Editing a nanobody against the quinol monooxygenase YgiN

The target is the quinol monooxygenase YgiN from Bacteroidota, possibly a single domain of it. The site spans a helical surface and the strands beside it, and the binder is a 115-residue nanobody. All structures and binding effects here are model predictions, and experiments might show something different.

Target sequence: MKSLKIILIATLMLYNINAMAQKKIEGTLAAITEITPKEGYEKDILNAVKTIQAEASKEPGCLLFSLSTKKDAHNTVVLFEIFKDEAALVSHKEQQHTKDFGKQLQGKCQDNKVTFLNTVSTLHK

Starting nanobody: QVQLQESGGGLVQAGGSLRLSCAASGSTFIDKLVTWYRQAPGKQREWVATMISADRISYASSVEGRFTLSRDNAKNTVYLQMNSLKPEDTAVYYCNLWVGFQDYWGQGTQVTVSS

Predicted structure:
Amino acid sequence: MKSLKIILIATLMLYNINAMAQKKIEGTLAAITEITPKEGYEKDILNAVKTIQAEASKEPGCLLFSLSTKKDAHNTVVLFEIFKDEAALVSHKEQQHTKDFGKQLQGKCQDNKVTFLNTVSTLHK
Amino acid sequence: QVQLQESGGGLVQAGGSLRLSCAASGSTFIDKLVTWYRQAPGKQREWVATMISADRISYASSVEGRFTLSRDNAKNTVYLQMNSLKPEDTAVYYCNLWVGFQDYWGQGTQVTVSS
């Protein structure tokens, strides 16, 4: 009885290790968002993006939320987001944290561009 | 200034059809998230259908197979074709455009489906 429990626990641990080896996302909806703050609003915009990133990570339909800045345009924020589907994106836009983010952007952006993408494949560890 | 105007609502018998229109000014629907919502008396507003592009359209399970969302770029208008209507489809229908994390709403159009 003890040997069987030890074997089962080791087997479950081995399955968990294998399951973590690689993750693949296909057929989802992706978006690239480029936000260029107006002069003087760079910190406000970056802080607002960090806040929505943290909150959006709690949404079941938000599969990835990457935050970057352009190497040659340090004030331009680039978001790469993956949502399960269109319904998940609609749910995301209806969240209070997303509405709050939209309000924080008002009057502070020189440019705000979104490009929607069909996910062919995304691989992450 | 973005403005949306819905039209095409009305009274229809169960099993009938209606086509709702949403005309935009101040923006196009191209590369934007366009959504139809509906709200029945005493209920929360519910998602009906969403379009990002002509080939990326999603429907609520309650309307899938009966409703079809389409776009006419030349007229800057989105259509919701509603077939096989049921009394449960009775609601005010709202068009929504989401641009730069901002919501733009129409005033709504009433759809009433009699049994």

Residues are numbered sequentially along each chain, without an antibody numbering scheme. Every edit is to the binder, and each step is made on, and compared with, the best design so far, initially the starting nanobody.

Would W98T be a gain or a loss for binding? A predicted loss, so it is dropped. In the binder's CDR3 loop, W98 lies against target K93 and T98, while threonine reaches only K93. The small side chain probably covers too little of this helical surface.

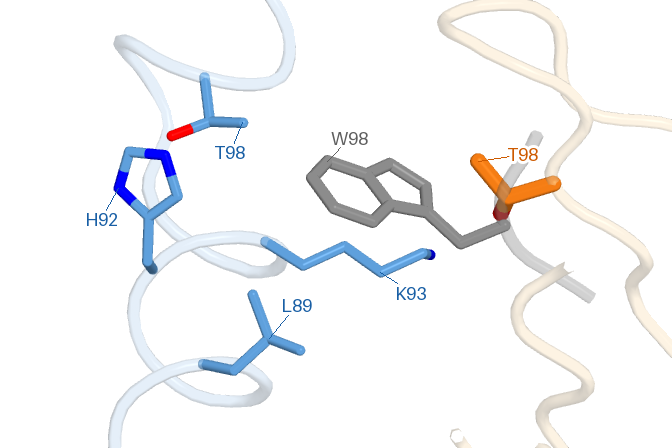
W98T near target L89, H92, K93 and T98, with the old side chain gray, the new one orange and target residues blue. Here and below, any dashes link polar atoms that lie close in one sampled model; the text counts only contacts that most of the models share.

What does G100P do to affinity? It reduces predicted affinity and is not kept. Binder G100, in CDR3, makes a backbone hydrogen bond to target N112. Proline touches target V114 but loses that bond, plausibly because it restricts the backbone and has no amide hydrogen to donate.

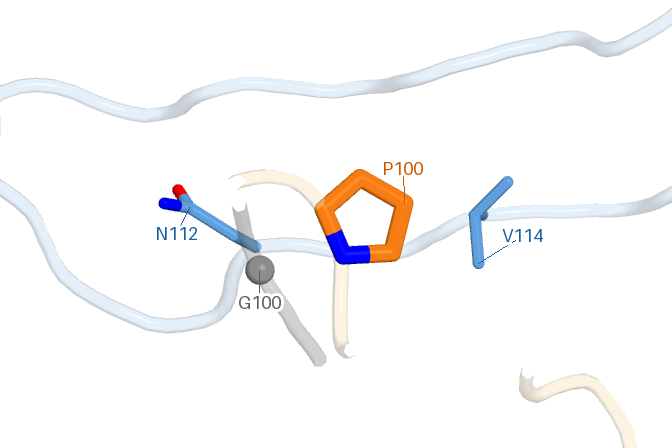
G100P beside target N112 and V114.

Is R56K with W98L a pair I'd regret ordering? Probably, as modelled binding gets far worse, and the pair is dropped. In CDR2, lysine keeps binder R56's salt bridge to target E86 and hydrogen bond to N118, but loses the target's T28 backbone and L29. Leucine at 98 only grazes target K93, and binder G100 loses its bond to target N112. Either edit, or both, could be responsible.

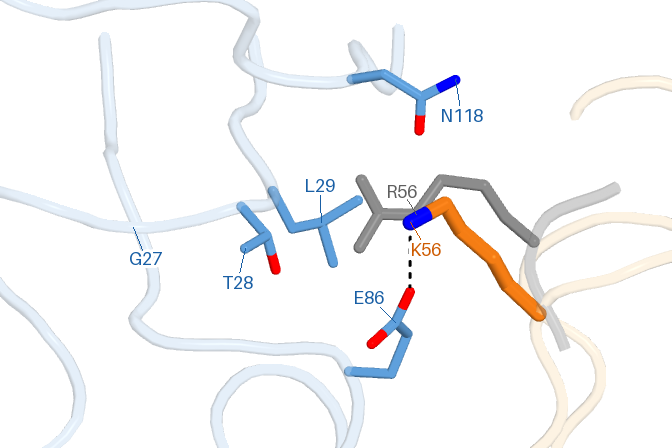
R56K among target T28, L29, E86 and N118.

Does F101E give tighter, looser or the same binding? Much looser in the prediction, so it is discarded. Binder F101, in CDR3, rests against target T98, F101 and L105. Glutamate hydrogen bonds to target H92 but brings its negative charge close to target E81. Repulsion in a largely hydrophobic pocket is a likely cause.

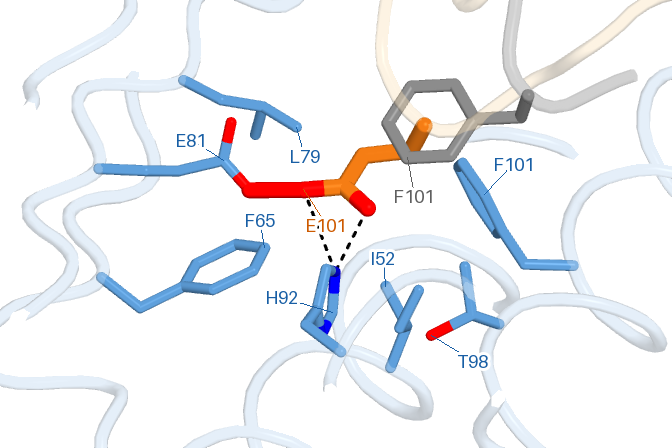
F101E near target E81, H92, T98 and F101.

Would you expect D31G to help the binder engage the target? No, predicted engagement is about the same, and the edit is not kept. Binder D31, in CDR1, only brushes target F116, and glycine brushes V114 and F116. This side chain seems to contribute little.

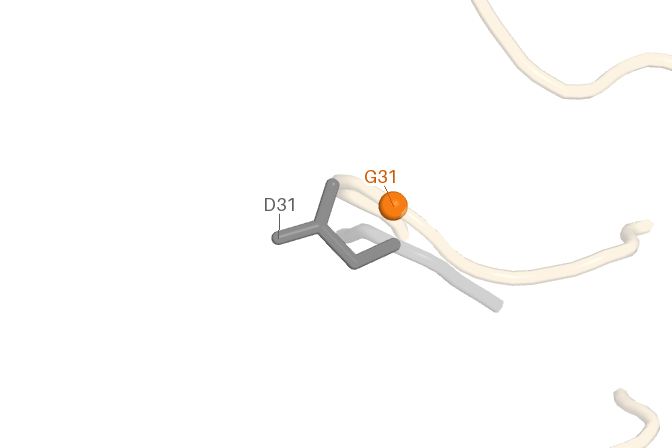
D31G, with no target residue close enough to be drawn.

Do I52L and F101K together enhance binding? No, computed binding is essentially unaltered, and neither is carried forward. In CDR2, leucine keeps binder I52's contacts with target L29 and F116 but loses E86. Lysine at 101 gives up target T98 and L105, yet lies against target I52 and F101, hydrogen bonds to H92 and forms a salt bridge with E81. Opposite charges may compensate for the missing ring, though the paired edit leaves this uncertain.

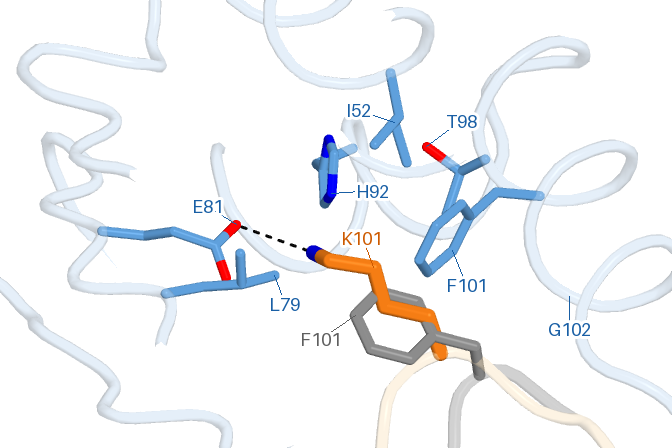
F101K near target I52, E81, H92 and F101.

Would F101I with D103F be a gain or a loss? A loss in the model, so both are dropped. Isoleucine at 101 leaves target T98, keeps F101 and L105, and adds I35 and N112. Binder D103, in CDR3, trades its salt bridge with target K93 for nonpolar contact with K93 and T98. The lost charge pair may matter, but this step cannot separate the edits.

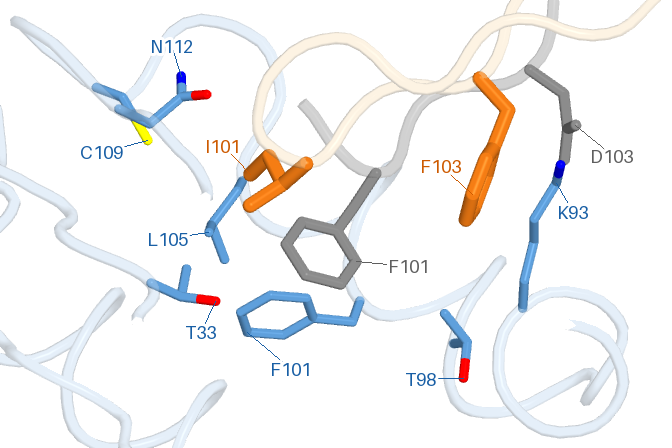
F101I and D103F near target K93, T98, F101, L105 and N112.

What do R56K and Q102D do to affinity? They lower predicted affinity and are set aside. Lysine at 56 holds the salt bridge to target E86 but loses the hydrogen bonds to T28 and N118. Binder Q102, in CDR3, hydrogen bonds to target Q106 and the G102 backbone, while aspartate hardly reaches either. Aspartate is shorter and cannot donate such bonds, which may explain part of the loss.

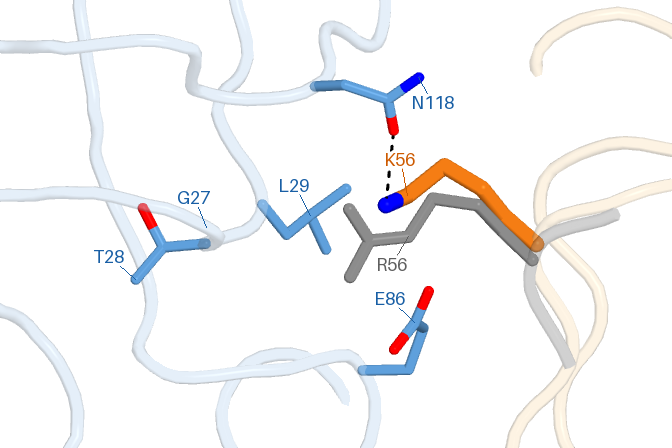
R56K beside target T28, L29, E86 and N118.

Would I regret ordering R56Y? Not really, since modelled binding is about unchanged, although the edit is not adopted. Tyrosine gives up arginine's salt bridge and hydrogen bonds, instead lying against target E86 and bonding to the A87 backbone. Binder F101 also shifts, gaining target I52 and L79 while leaving L105. Other contacts can apparently stand in for arginine's.

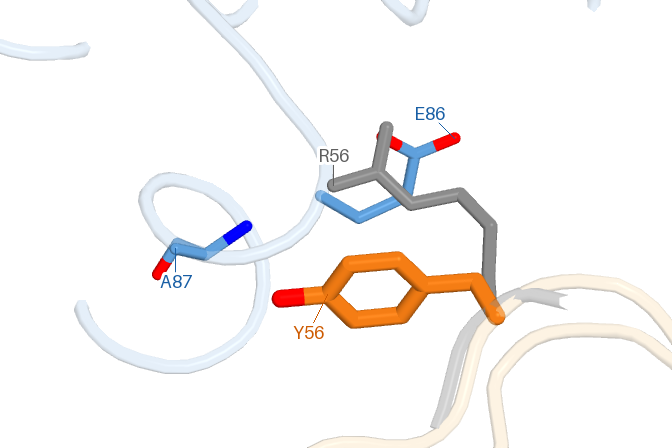
R56Y near target E86 and A87, with the old binder laid onto the new pose.

What is the verdict on F101S: tighter, looser or the same? Looser, by prediction, so it is dropped. Serine at binder position 101 hydrogen bonds to target N112 but gives up the ring's contacts with target T98, F101 and L105. It is probably too small to fill the pocket.

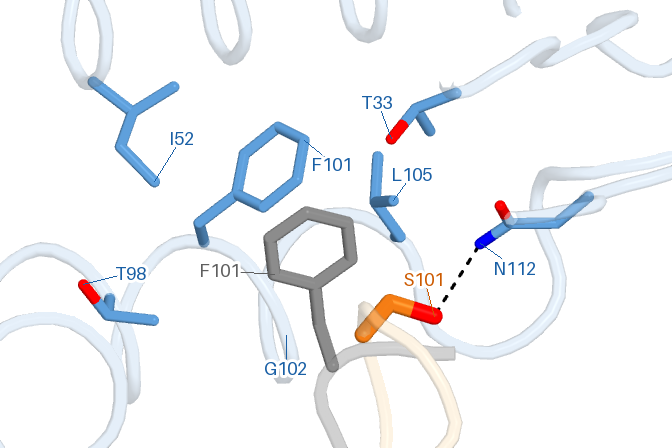
F101S near target T98, F101, L105 and N112.

Should W98Q help the binder engage the target? No, it is expected to hinder engagement and is not kept. Glutamine hydrogen bonds to target K93 but lacks tryptophan's packing against K93 and T98. Meanwhile, binder framework residue Y37 and CDR3 residue N96 lose their own hydrogen bonds to that lysine. A polar link seems a poor substitute for the broad ring.

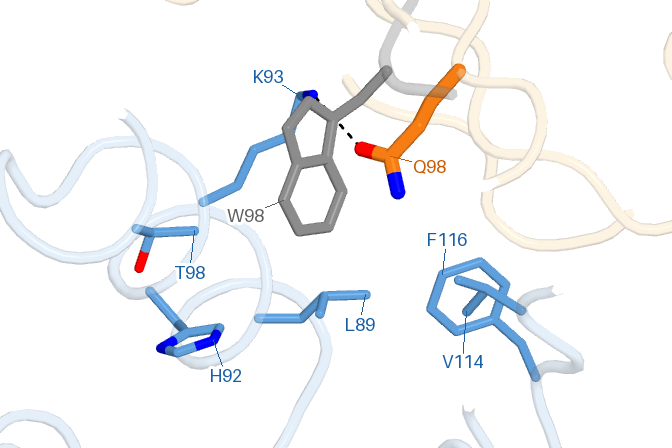
W98Q near target L89, H92, K93 and T98.

Does F101I alone enhance binding? No, it reduces computed binding and is discarded. Isoleucine keeps target L105 and adds I35 and N112, but leaves target T98 and F101. Binder G100 and Q102 also lose hydrogen bonds. Hydrophobicity alone appears insufficient here, and the earlier loss with F101I need not have come from D103F.

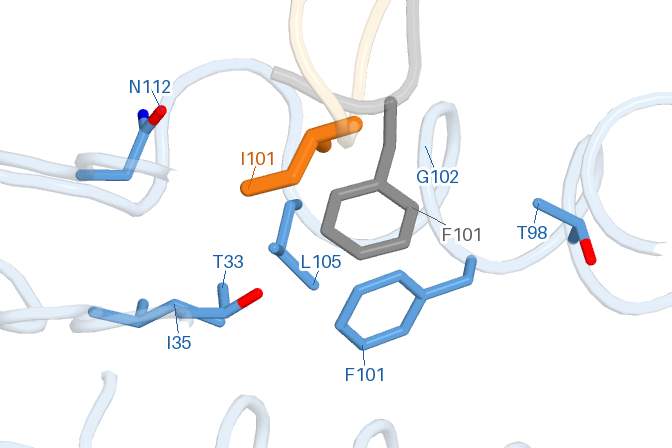
F101I near target I35, T98, F101, L105 and N112.

Would I30K be a gain or a loss? A predicted gain, and the variant becomes the best design so far. Neither isoleucine nor lysine at this CDR1 position makes steady contact with the target. Elsewhere, binder L33 gains target V90 and binder I52 loses target E86. These contacts do not explain the improvement.

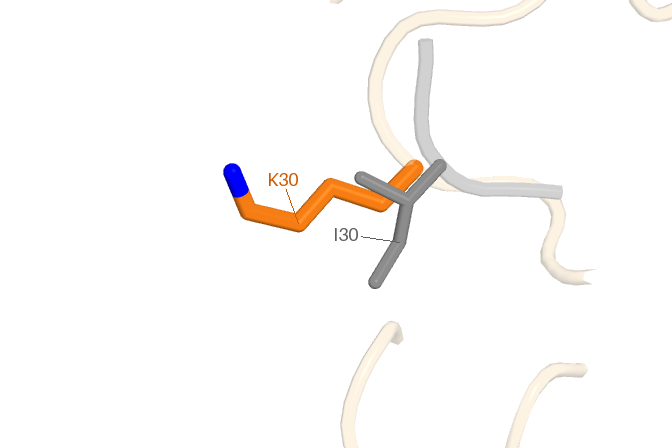
I30K, with no target residue close enough to be drawn.

What do F29L and S58T do to affinity? They raise predicted affinity, and both join I30K in the best design so far. Binder position 29, in CDR1, has no steady target contact before or after. In CDR2, binder S58 is by now only skimming target E86 and A87, whereas threonine settles against E86. Binder I52 also gains target E86 and L89. The extra methyl group may improve the fit, but neither edit is tested alone.

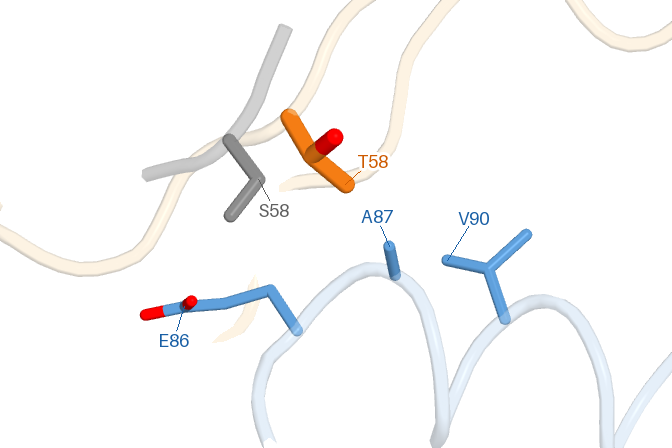
S58T beside target E86, A87 and V90.

Is D31W with R56F a pair I'd regret ordering? Probably, because predicted binding is far worse, and the pair is dropped. Tryptophan at 31, like aspartate, only grazes target F116. Phenylalanine at 56 lies against target E86 but loses arginine's polar links to T28, E86 and N118. Unlike tyrosine, it has no hydroxyl to offer a replacement bond, which may contribute, though D31W could share the blame.

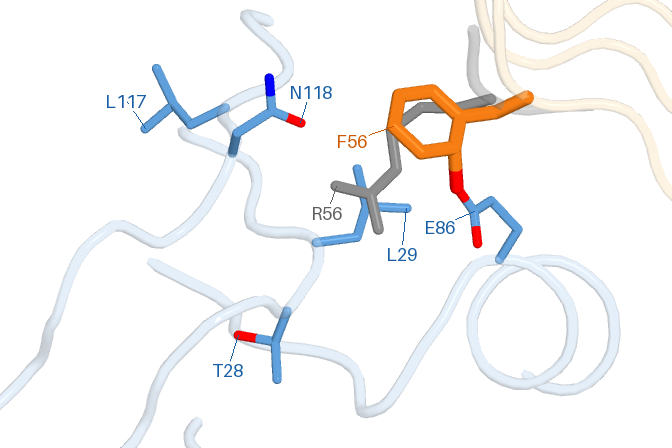
R56F near target T28, L29, E86 and N118.

Do R56E and N96F give tighter, looser or the same binding? Much looser in the model, so neither is kept. The variant has no reliable predicted pose, leaving its contacts unknown. In the earlier pose, glutamate at 56 would face the like charge of target E86, and phenylalanine could not make binder N96's hydrogen bond to target K93. Either could plausibly unsettle the complex.

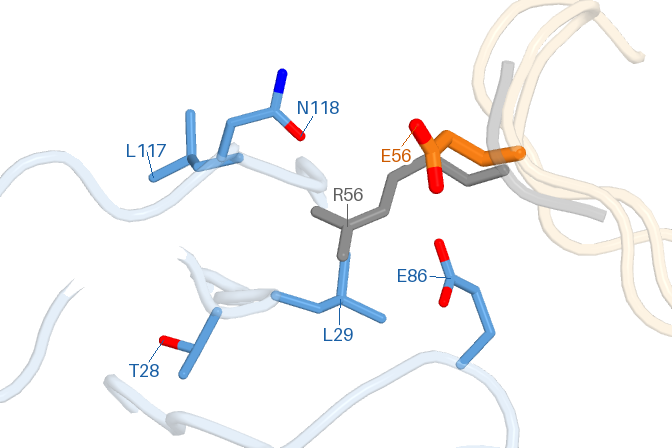
R56E near target T28, E86 and N118, with the variant laid onto the earlier design's pose.

Would you expect D31N with G100S to help engagement? No, the pair is predicted to hinder it greatly and is discarded. Asparagine at 31 stays at the fringe of target F116. Serine at 100 loses glycine's backbone bond to target N112, and binder F101 slips away from target T33 and L79. A side chain at 100 may displace the loop, although its effect is not isolated.

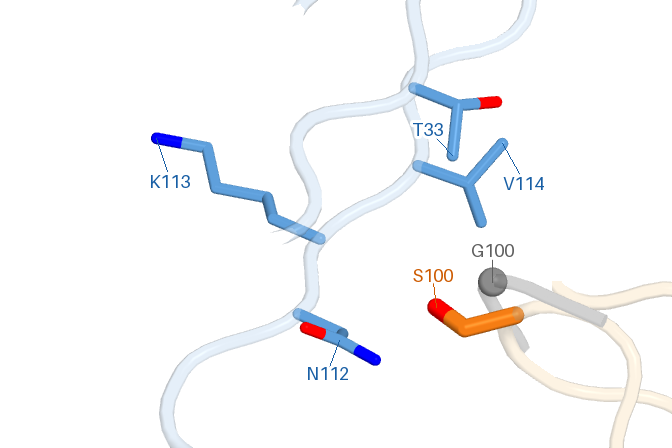
G100S near target N112, K113 and V114.

Does R56N with G100A enhance binding? No, it reduces modelled binding and is not carried forward. Asparagine hydrogen bonds to target E86 but loses arginine's salt bridge and its reach to T28, L29 and N118. Alanine touches target N112 without glycine's backbone bond. Both losses could contribute.

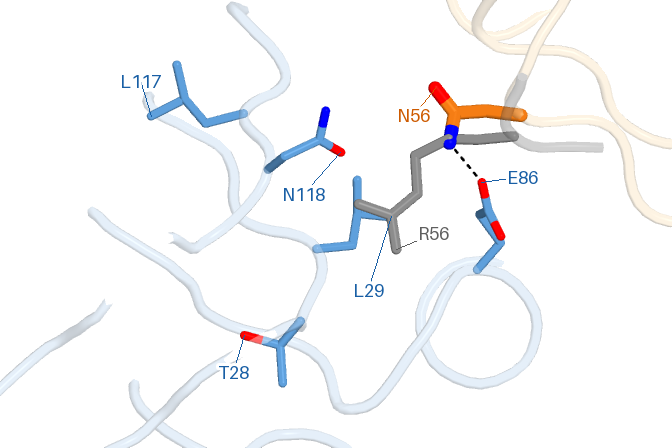
R56N near target T28, L29, E86 and N118.

The overall best design carries F29L, I30K and S58T. Its predicted binding is far better than the starting nanobody's, and its interface is modelled with confidence.

Final nanobody: QVQLQESGGGLVQAGGSLRLSCAASGSTLKDKLVTWYRQAPGKQREWVATMISADRITYASSVEGRFTLSRDNAKNTVYLQMNSLKPEDTAVYYCNLWVGFQDYWGQGTQVTVSS

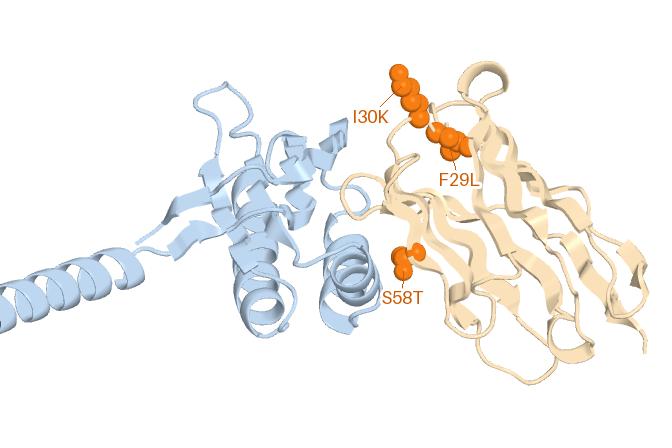
The final complex, with the target pale blue, the binder pale orange and the side chains that differ from the start as orange spheres.

The predictions favor a binder that surrounds target K93 with hydrogen bonds from Y37 and N96, a salt bridge from D103, and packing from L33 and W98. Binder position 98 does best with tryptophan's large ring. At binder 101, phenylalanine suits the pocket formed by target T33, I52, L79, T98 and F101. Lysine, paired with target E81, may be tolerated there, but glutamate, serine and isoleucine are best avoided.

The models also favor glycine at binder 100, since every replacement tried loses the backbone bond to target N112, and glutamine at 102 to reach the target's G102 backbone. Around target E86, they favor arginine at binder 56, with tyrosine comparable in the starting design, supported by a hydrophobic residue at 52 and possibly threonine at 58. Avoid placing acidic side chains against target E81 and, probably, E86. Binder position 31 appears to add little, while the favored leucine at 29 and lysine at 30 make no steady target contact, so their roles remain unexplained.